# Editing a nanobody against a Cryobacterium hydrolase

The target is an alpha/beta hydrolase from an unclassified Cryobacterium, and the binder is a nanobody (VHH) of 125 residues.

Target sequence: MVPVRRLHLSRSTAALAVEWMRDPGNAEKYGIDPNRIGAFGGSAGGNLVALLGTSGTGALTTGSRVAAVAELSGPVDLRASGLVNAGDGLTRITCEYLGCDNINRCAQSIDASASSRLDRSDPPVFIGTSSDEFIPVSQSRDFAAQLDRAGIRAELVVVPGFLHSIGILDEGMRARVAAFLHAELGR

Starting nanobody: DVQLVESGGGLVNPGGSLRLSCAASGRTSSIELMGWFRQAPGKEREFVVAILKSGSSYDAVSLEGRFTISRDNAKNTVYLQINSLRPEDTAVYYCASDPYEIVSRYLRPAYMDYWGQGTLVTVSS

Structure prediction before any mutation:
């Protein structure tokens, strides 16, 4: 059975975009600092940027690697154990995304989980989420704890309420994300 | 609508201990995060330690565990126990609070909504 390839295409496109920005000709032409490339995404985009950040083991300034990741409401552990607090809707969407009939027998979930791919070379991560939203808050709290245990700088902000992804990107959250990316990509 | 008042600063000998207090008043039910920062002469304000309403706490990576925070939610007060004091611990210690659950060992002063006026700790050389 060949799995749905949407995740593969999205990850490949993101990796190629980083490599394009890091190409010396493109970096000079567009004023890009190839050592200061970050990624920011929400919801499914949050999953994607977390996967991008936890891919590879080389220096963060090389290849398709990024030097910082910010994500809002991204599910980062798509394994059955990571979805214990998820409703049936999220579990069904996850199975469709992974091409699995049953989340409890879905080996593809391991590779699609940033939390299962994390290593000590991975970049700092900003995590924003809501306490009572569609993505269980445990996704974000557990990932932040995992990053800390790995010695990776992590910042977690949990907003009270039910708003999802860009719904929490108010003036305060924009300032926090911007401050994080500025600090981690620059000085 | 939240006021923070630090107390307990003073002059201490090297190797000594000190306990700082920070009492919150006003809209205290909205306070999720409370913590301590310090500013040594000629230095920028830096994170020391923080504690959530749940009792979970975390400190700045650069500190060696000499700083312990505790929280009394009924009194809306946090305490900072500083042990094995060194001359480099001389600073104004600030209490700060925020309505959101924030977890970061690199906590930035700009993230905090409310600040106390500070209490001076001097460790004699």
């Amino acid at each position: 059975m060949v799995p749905v390839r949407r995740l593969h295409l999205s990850r490949s496109t993101a990796a190629l975009a980083v490599e394009w920005m890091r190409d010396p000709g493109n970096a000079e032409k567009y004023g890009i600092d190839p050592n200061r490339i970050g990624a920011f995404g929400g919801s499914a985009g949050g999953n994607l940027v977390a996967l991008l950040g936890t891919s590879g083991t080389g220096a963060l300034t090389t290849g398709s690697r990024v030097a910082a990741v910010a994500e809002l409401s991204g599910p980062v552990d798509l394994r059955a154990s990571g979805l214990v607090n998820a409703g049936d809707g999220l579990t069904r969407i996850t199975c469709e995304y992974l091409g699995c009939d049953n989340i409890n027998r879905c080996a593809q979930s391991i590779d699609a989980s940033a939390s299962s791919r994390l290593d000590r070379s991975d970049p700092p991560v900003f995590i924003g989420t809501s306490s009572d939203e569609f993505i269980p808050v445990s996704q974000s709290r557990d990932f932040a704890a995992q990053l800390d245990r790995a010695g990776i700088r992590a910042e977690l902000v949990v907003v009270p309420g039910f708003l999802h992804s860009i719904g929490i990107l108010d003036e305060g959250m924009r300032a926090r994300v911007a401050a994080f990316l500025h600090a981690e990509l620059g000085r | 609508d939240v006021q923070l008042v630090e107390s307990g600063g003073g002059l201490v000998n090297p190797g000594g201990s000190l306990r700082l207090s920070c009492a919150a008043s006003g809209r205290t039910s909205s306070i999720e995060l409370m913590g301590w920062f310090r500013q040594a002469p000629g230095k920028e304000r830096e994170f020391v330690v923080a504690i959530l309403k749940s009792g979970s706490s975390y400190d700045a990576v650069s500190l060696e565990g000499r700083f312990t925070i505790s929280r009394d939610n009924a009194k809306n007060t946090v305490y900072l126990q500083i042990n094995s004091l060194r001359p480099e611990d001389t600073a104004v210690y600030y209490c700060a609070s925020d309505p959101y659950e924030i977890v970061s060992r690199y906590l930035r002063p700009a993230y905090m909504d409310y600040w106390g006026q500070g209490t001076l700790v001097t460790v004699s050389s």

The site centres on a target strand, Ala154 to Val159, where acidic Glu155 precedes a hydrophobic stretch. Nearby helices contribute Arg141, Asp148, Arg176 and Ala179. Numbering is sequential along each chain and follows no antibody scheme.

The nanobody reaches this site with its third binding loop, CDR3. Its Glu101 and Val103 form backbone-to-backbone hydrogen bonds with target Val158 and Leu156, respectively, and Glu101 also makes a salt bridge with target Arg141. All structures and outcomes here are computed, so experiments might show something different.

Each round makes one edit to the running best, initially the starting nanobody.

## Round 1: tyrosine 111 to phenylalanine

Problem: What does changing tyrosine 111 to phenylalanine do to binding?

Solution: It improves predicted binding, and the edit is carried forward. Tyrosine hydrogen-bonds to target Glu155 and rests against Glu155 and Arg176. Without the hydroxyl, the ring lies against target Ala175, Arg176 and Ala179, keeping a backbone hydrogen bond to Arg176. The alanines may suit a nonpolar ring well enough to offset losses that include binder Tyr100's contact with Arg176 and binder Arg108's salt bridge with target Glu184.

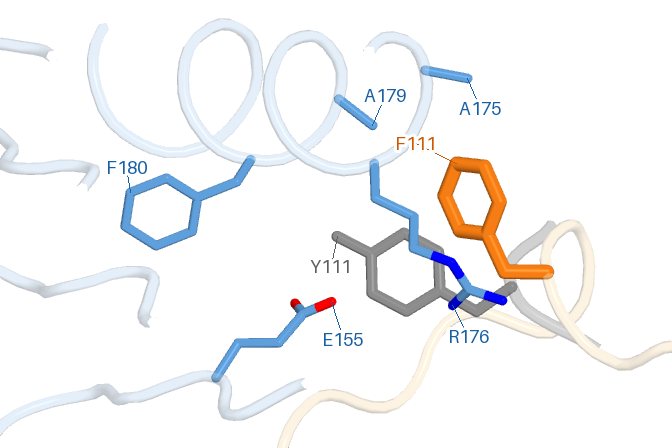
Tyrosine 111 (old side chain, gray) to phenylalanine (new, orange), with target Glu155, Ala175, Arg176 and Ala179 in blue. The close-ups each come from a single predicted structure, whose polar contacts are dashed; the text follows the consensus of the predictions, so the two can differ.

## Round 2: isoleucine 102 to phenylalanine

Problem: Would isoleucine 102 to phenylalanine make a stronger or a weaker candidate?

Solution: Much weaker, the prediction suggests. Isoleucine sits against target Val157, while phenylalanine also reaches Glu155 and Leu156. Position 102 lies between the binder residues that pair with the target's backbone, so a bulky ring may fit poorly despite touching more.

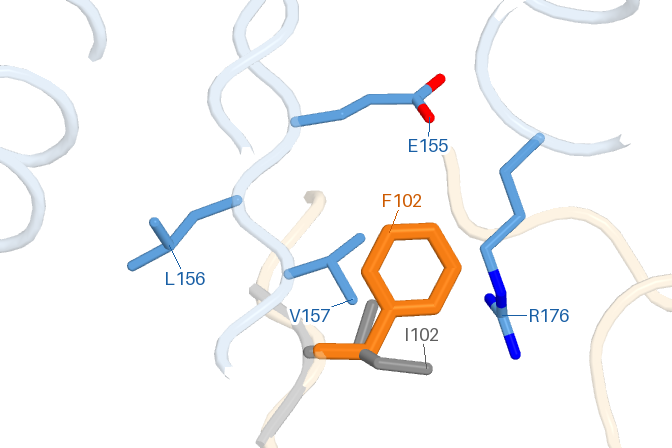
Isoleucine 102 to phenylalanine, beside target Glu155, Leu156 and Val157.

## Round 3: arginine 108 to methionine

Problem: What is the net effect of changing arginine 108 to methionine?

Solution: A net loss in predicted binding. In the running best, arginine forms a salt bridge with target Glu155 and leans on Ala179. Methionine keeps only the alanine contact, which suggests that the charge matters.

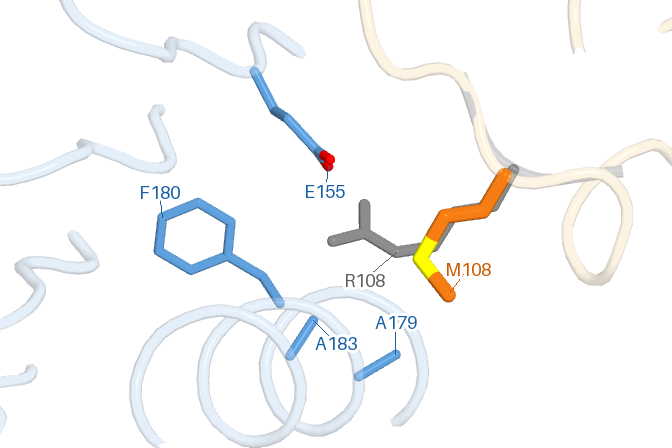
Arginine 108 to methionine, near target Glu155 and Ala179.

## Round 4: aspartate 98 to threonine

Problem: How does aspartate 98 to threonine affect binding?

Solution: It severely impairs modelled binding. Aspartate pairs with the positive charge of target Arg176, whereas neutral threonine finds no lasting partner. Binder Tyr100 also loses target Val157, and binder Phe111 loses both its contact with target Ala175 and its backbone hydrogen bond to Arg176. The aspartate may help position the surrounding loop.

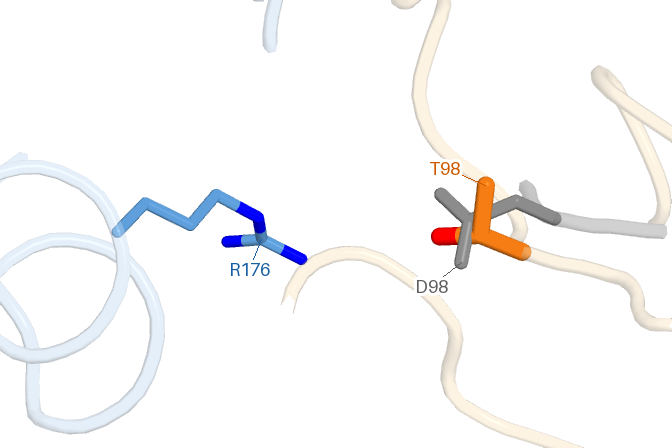
Aspartate 98 to threonine, with target Arg176.

## Round 5: aspartate 98 to tyrosine

Problem: Is the candidate stronger or weaker with aspartate 98 changed to tyrosine?

Solution: Weaker, as computed. Tyrosine lies against target Arg176 and hydrogen-bonds to it, but the salt bridge is gone, and binder Tyr100 again loses target Val157. A neutral hydrogen bond seems only a partial substitute for the charge pair.

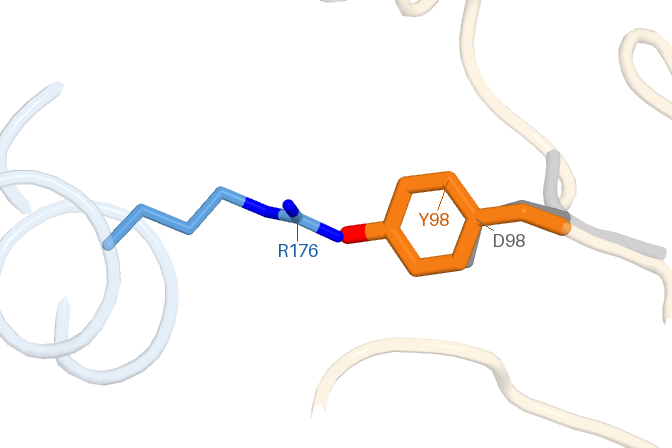
Aspartate 98 to tyrosine, with target Arg176.

## Round 6: tyrosine 100 to methionine

Problem: On balance, what comes of changing tyrosine 100 to methionine?

Solution: No clear net effect is predicted, so tyrosine stays. Its ring covers target Val157, Val159 and Pro160, and methionine retains the two valines. Binder Asp98 loses its salt bridge with target Arg176, and binder Ile102 loses Val157. The contacts do not explain why these losses cost so little.

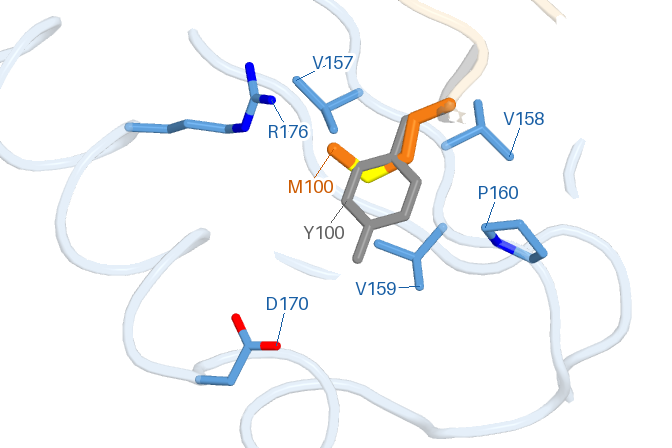
Tyrosine 100 to methionine, beside target Val157, Val159 and Pro160.

## Round 7: phenylalanine 111 to methionine

Problem: What does phenylalanine 111 to methionine do to binding?

Solution: It leaves predicted binding about the same, and phenylalanine remains. Methionine trades the ring's packing against target Ala175, Arg176 and Ala179 for contact with Glu155, while the backbone hydrogen bond to Arg176 persists. This position appears to accept more than one arrangement.

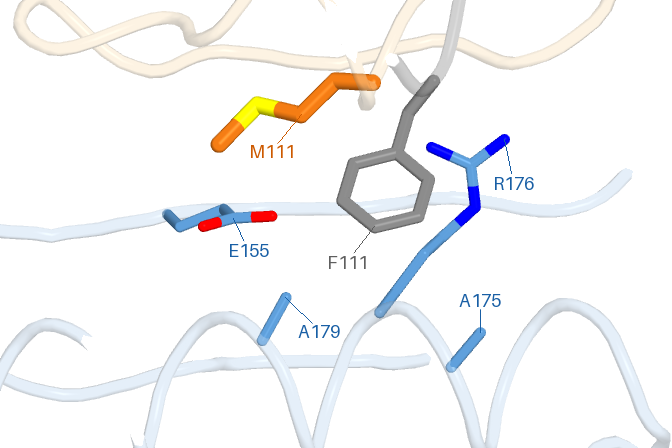
Phenylalanine 111 to methionine, among target Glu155, Ala175, Arg176 and Ala179.

## Round 8: arginine 108 to leucine

Problem: Would arginine 108 to leucine give a stronger or a weaker binder?

Solution: A weaker one is expected. Leucine gives up the salt bridge with target Glu155 and only grazes Ala179. As with methionine, a nonpolar side chain seems unable to replace arginine's charge.

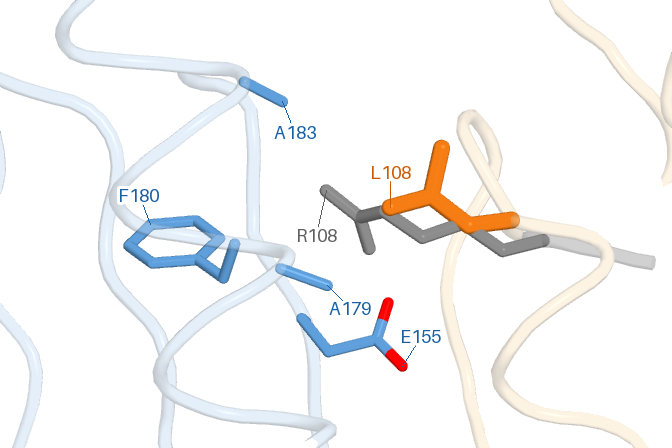
Arginine 108 to leucine, near target Glu155 and Ala179.

## Round 9: tyrosine 100 to arginine

Problem: What is the net result of changing tyrosine 100 to arginine?

Solution: A large loss in computed binding. Of tyrosine's contacts with target Val157, Val159 and Pro160, arginine keeps only Val159, and it brings a positive charge close to target Arg176. Since neutral methionine is tolerated, repulsion and poorer hydrophobic coverage are plausible causes.

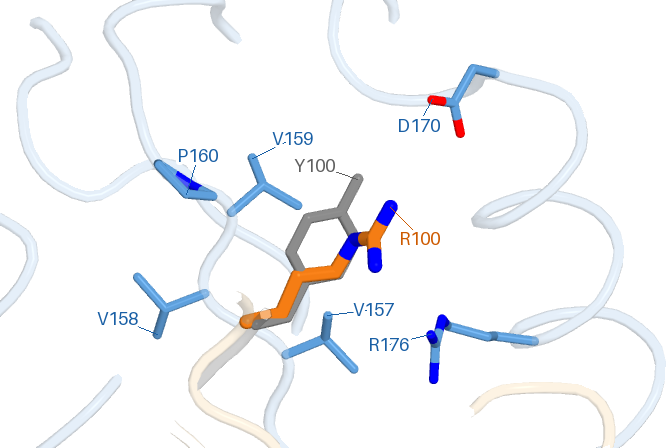
Tyrosine 100 to arginine, with target Val157, Val159, Pro160 and Arg176.

## Round 10: serine 104 to tryptophan

Problem: How does binding respond to changing serine 104 to tryptophan?

Solution: It is predicted to fall sharply. Both side chains touch target Glu155, but with tryptophan, binder Arg108 loses its salt bridge to that residue and binder Phe111 loses target Ala175. The large ring may crowd the loop out of position.

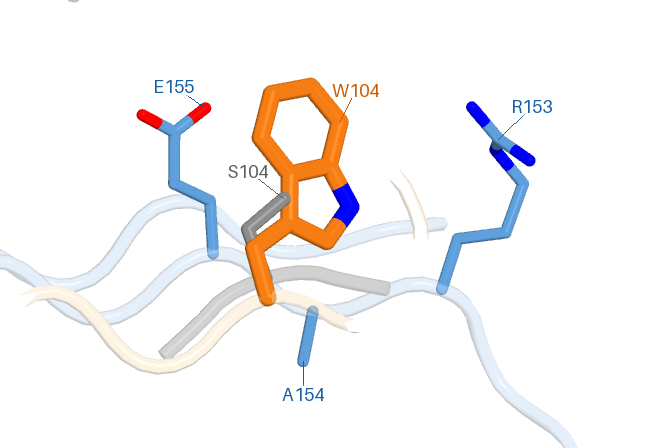
Serine 104 to tryptophan, beside target Arg153, Ala154 and Glu155.

## Round 11: phenylalanine 111 to tryptophan

Problem: Does phenylalanine 111 to tryptophan strengthen or weaken the candidate?

Solution: It weakens it, according to the prediction. Tryptophan keeps the packing and backbone hydrogen bond with target Arg176, but touches Glu155 in place of Ala175 and Ala179. Methionine leaves those alanines without penalty, so tryptophan's bulk is the likelier difficulty.

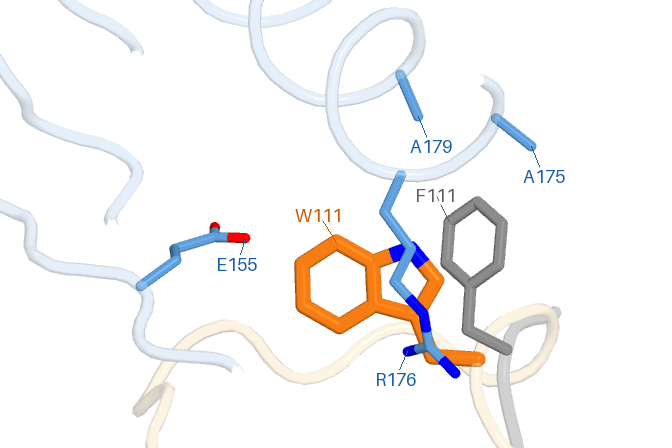
Phenylalanine 111 to tryptophan, among target Glu155, Ala175, Arg176 and Ala179.

## Round 12: serine 104 to leucine

Problem: What is the overall effect of changing serine 104 to leucine?

Solution: A large predicted loss in binding. Serine rests against target Glu155, but the leucine variant cannot be placed reliably, so its contacts are unknown. Crowding is possible, though there is no dependable structure to show it.

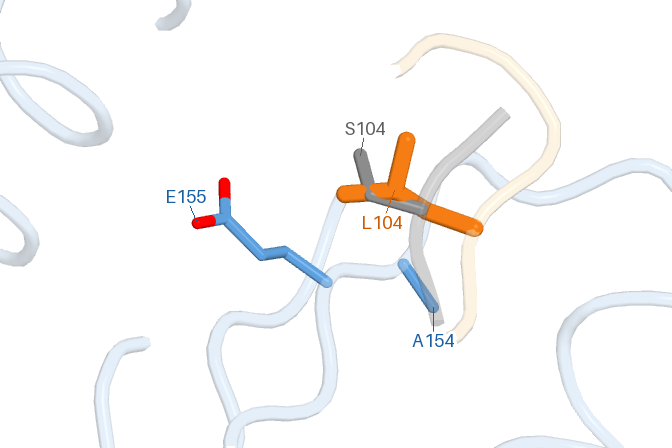
Serine 104 to leucine, with target Ala154 and Glu155.

## Round 13: serine 104 to glutamate

Problem: What does serine 104 to glutamate mean for binding?

Solution: It impairs modelled binding. Glutamate still touches target Glu155 and adds packing and a salt bridge with target Arg153. However, it also sets a negative charge beside Glu155, and that repulsion or the extra size may outweigh the new pairing.

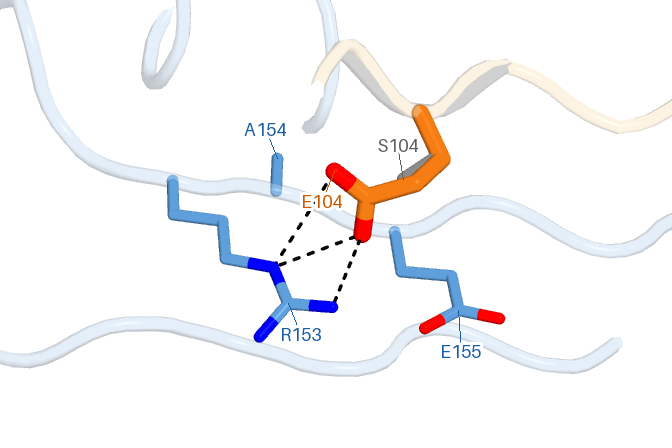
Serine 104 to glutamate, beside target Arg153 and Glu155.

## Round 14: phenylalanine 111 to glutamate

Problem: Would phenylalanine 111 to glutamate make a stronger or a weaker candidate?

Solution: Stronger, the prediction suggests, and this variant becomes the running best. Glutamate gives up the ring's packing against target Ala175, Arg176 and Ala179, keeps the backbone hydrogen bond to Arg176, and gains a salt bridge with it. Target Glu155 is close here too, but the attraction to Arg176 apparently outweighs the repulsion.

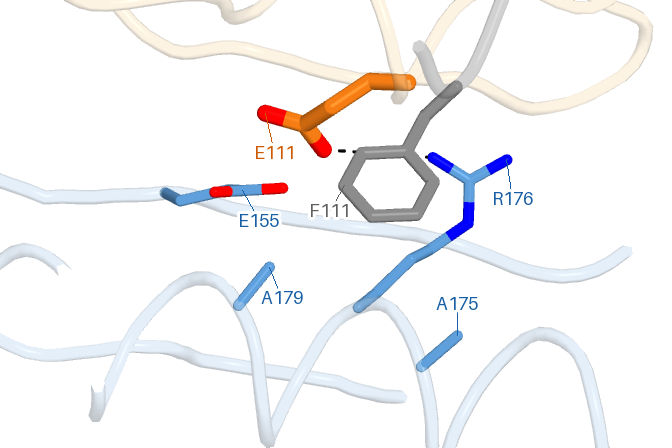
Phenylalanine 111 to glutamate, among target Glu155, Ala175, Arg176 and Ala179.

## Round 15: isoleucine 102 to methionine

Problem: What is the net effect of changing isoleucine 102 to methionine?

Solution: A steep loss in predicted binding. Either residue touches target Val157, but with methionine, binder Tyr100 loses that valine. Target Arg176 also loses its salt bridge with binder Asp98 and its backbone hydrogen bond with binder Glu111. Taken with the phenylalanine result, this suggests that isoleucine's compact, branched shape helps seat the loop.

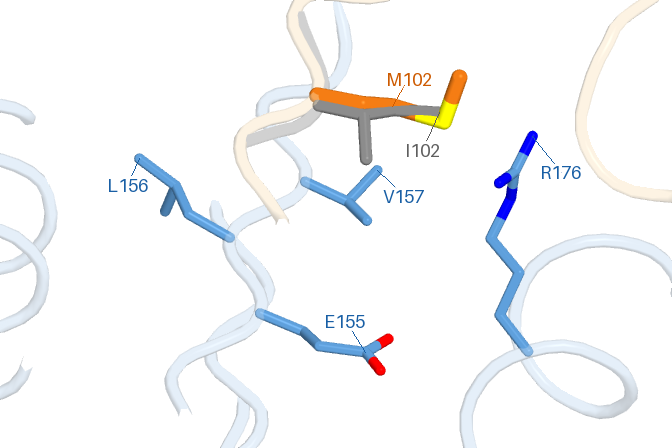
Isoleucine 102 to methionine, with target Val157 and Arg176.

## Round 16: arginine 105 to leucine

Problem: How does arginine 105 to leucine affect binding?

Solution: It greatly impairs computed binding. In the running best, this arginine forms a salt bridge with target Asp148. Leucine, shorter and uncharged, hardly reaches the aspartate, so the missing charge pair is the likely cause.

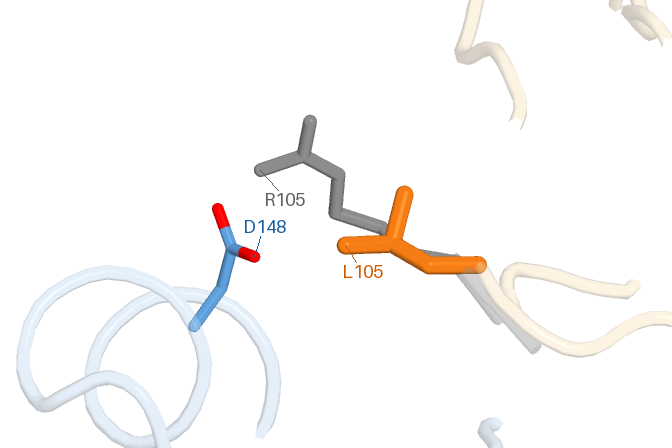
Arginine 105 to leucine, with target Asp148.

## Round 17: serine 104 to lysine

Problem: Is the candidate stronger or weaker with serine 104 changed to lysine?

Solution: Far weaker, as modelled. Lysine keeps serine's contact with target Glu155 and adds a salt bridge to it. Meanwhile, binder Arg108 loses its own bridge to Glu155, and binder Tyr106 loses contact with target Arg153. The long newcomer seems to compete for a partner that is already taken.

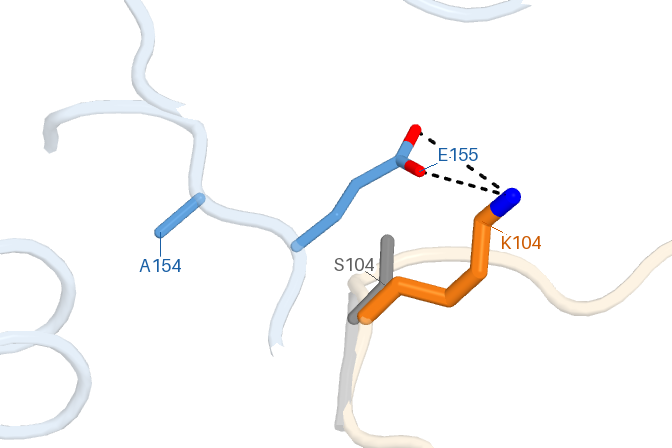
Serine 104 to lysine, beside target Ala154 and Glu155.

## Round 18: tyrosine 100 to arginine, alongside Glu111

Problem: What is the net effect of tyrosine 100 to arginine now that the running best carries Glu111?

Solution: Again, a large loss in predicted binding. Arginine keeps target Val159, loses Val157 and Pro160, and sits near positively charged Arg176. Binder Ser104 gains a hydrogen bond to target Glu155 and binder Glu111 settles against Arg176, but binder Asp98 loses its salt bridge. The added acid does not appear to make a positive charge acceptable here.

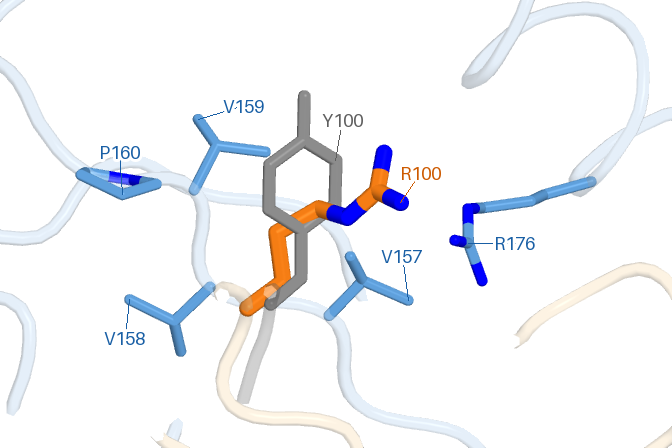
Tyrosine 100 to arginine, near target Val157, Val159, Pro160 and Arg176.

## The resulting design

The overall best comes from round 14 and is predicted to bind better than the start. It differs by one edit, tyrosine 111 to glutamate, reached by way of phenylalanine. Its interface is modelled with confidence.

Final nanobody: DVQLVESGGGLVNPGGSLRLSCAASGRTSSIELMGWFRQAPGKEREFVVAILKSGSSYDAVSLEGRFTISRDNAKNTVYLQINSLRPEDTAVYYCASDPYEIVSRYLRPAEMDYWGQGTLVTVSS

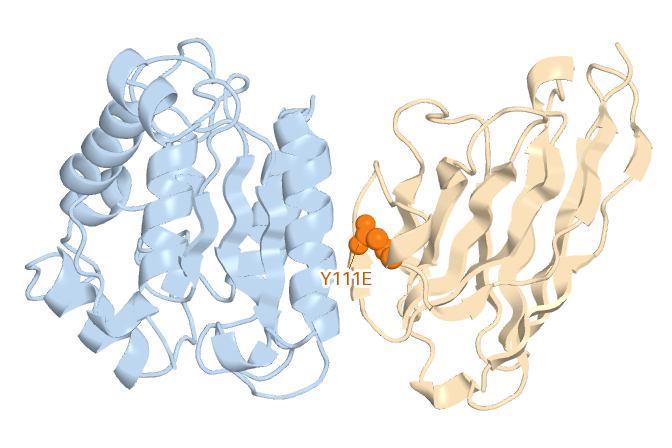
The whole final complex, with the target in pale blue, the binder in pale orange and the changed side chain, Glu111, as orange spheres.

## What this target wants from a binder

The predictions favor a CDR3 loop that pairs with the target strand through binder Glu101 and Val103, with binder Tyr106 against target Arg153, although no round tests those positions. Target Val157 and Val159 call for hydrophobic cover: tyrosine or methionine at binder position 100, and isoleucine at 102 in preference to phenylalanine or methionine.

Around that core, the predictions favor matched charges. Binder Asp98 and Glu111 pair with target Arg176, and binder Glu101 with target Arg141. Binder Arg105 and Arg108 pair with target Asp148 and Glu155, respectively. At binder position 104, small serine fares better than every larger residue tried.

The edits they disfavor put a positive charge at binder position 100, add bulk at 104, place tryptophan at 111, or remove the charge at 98, 105 or 108. Even a new salt bridge can come with weaker predicted binding, so check what the side chain displaces and which other charges it approaches.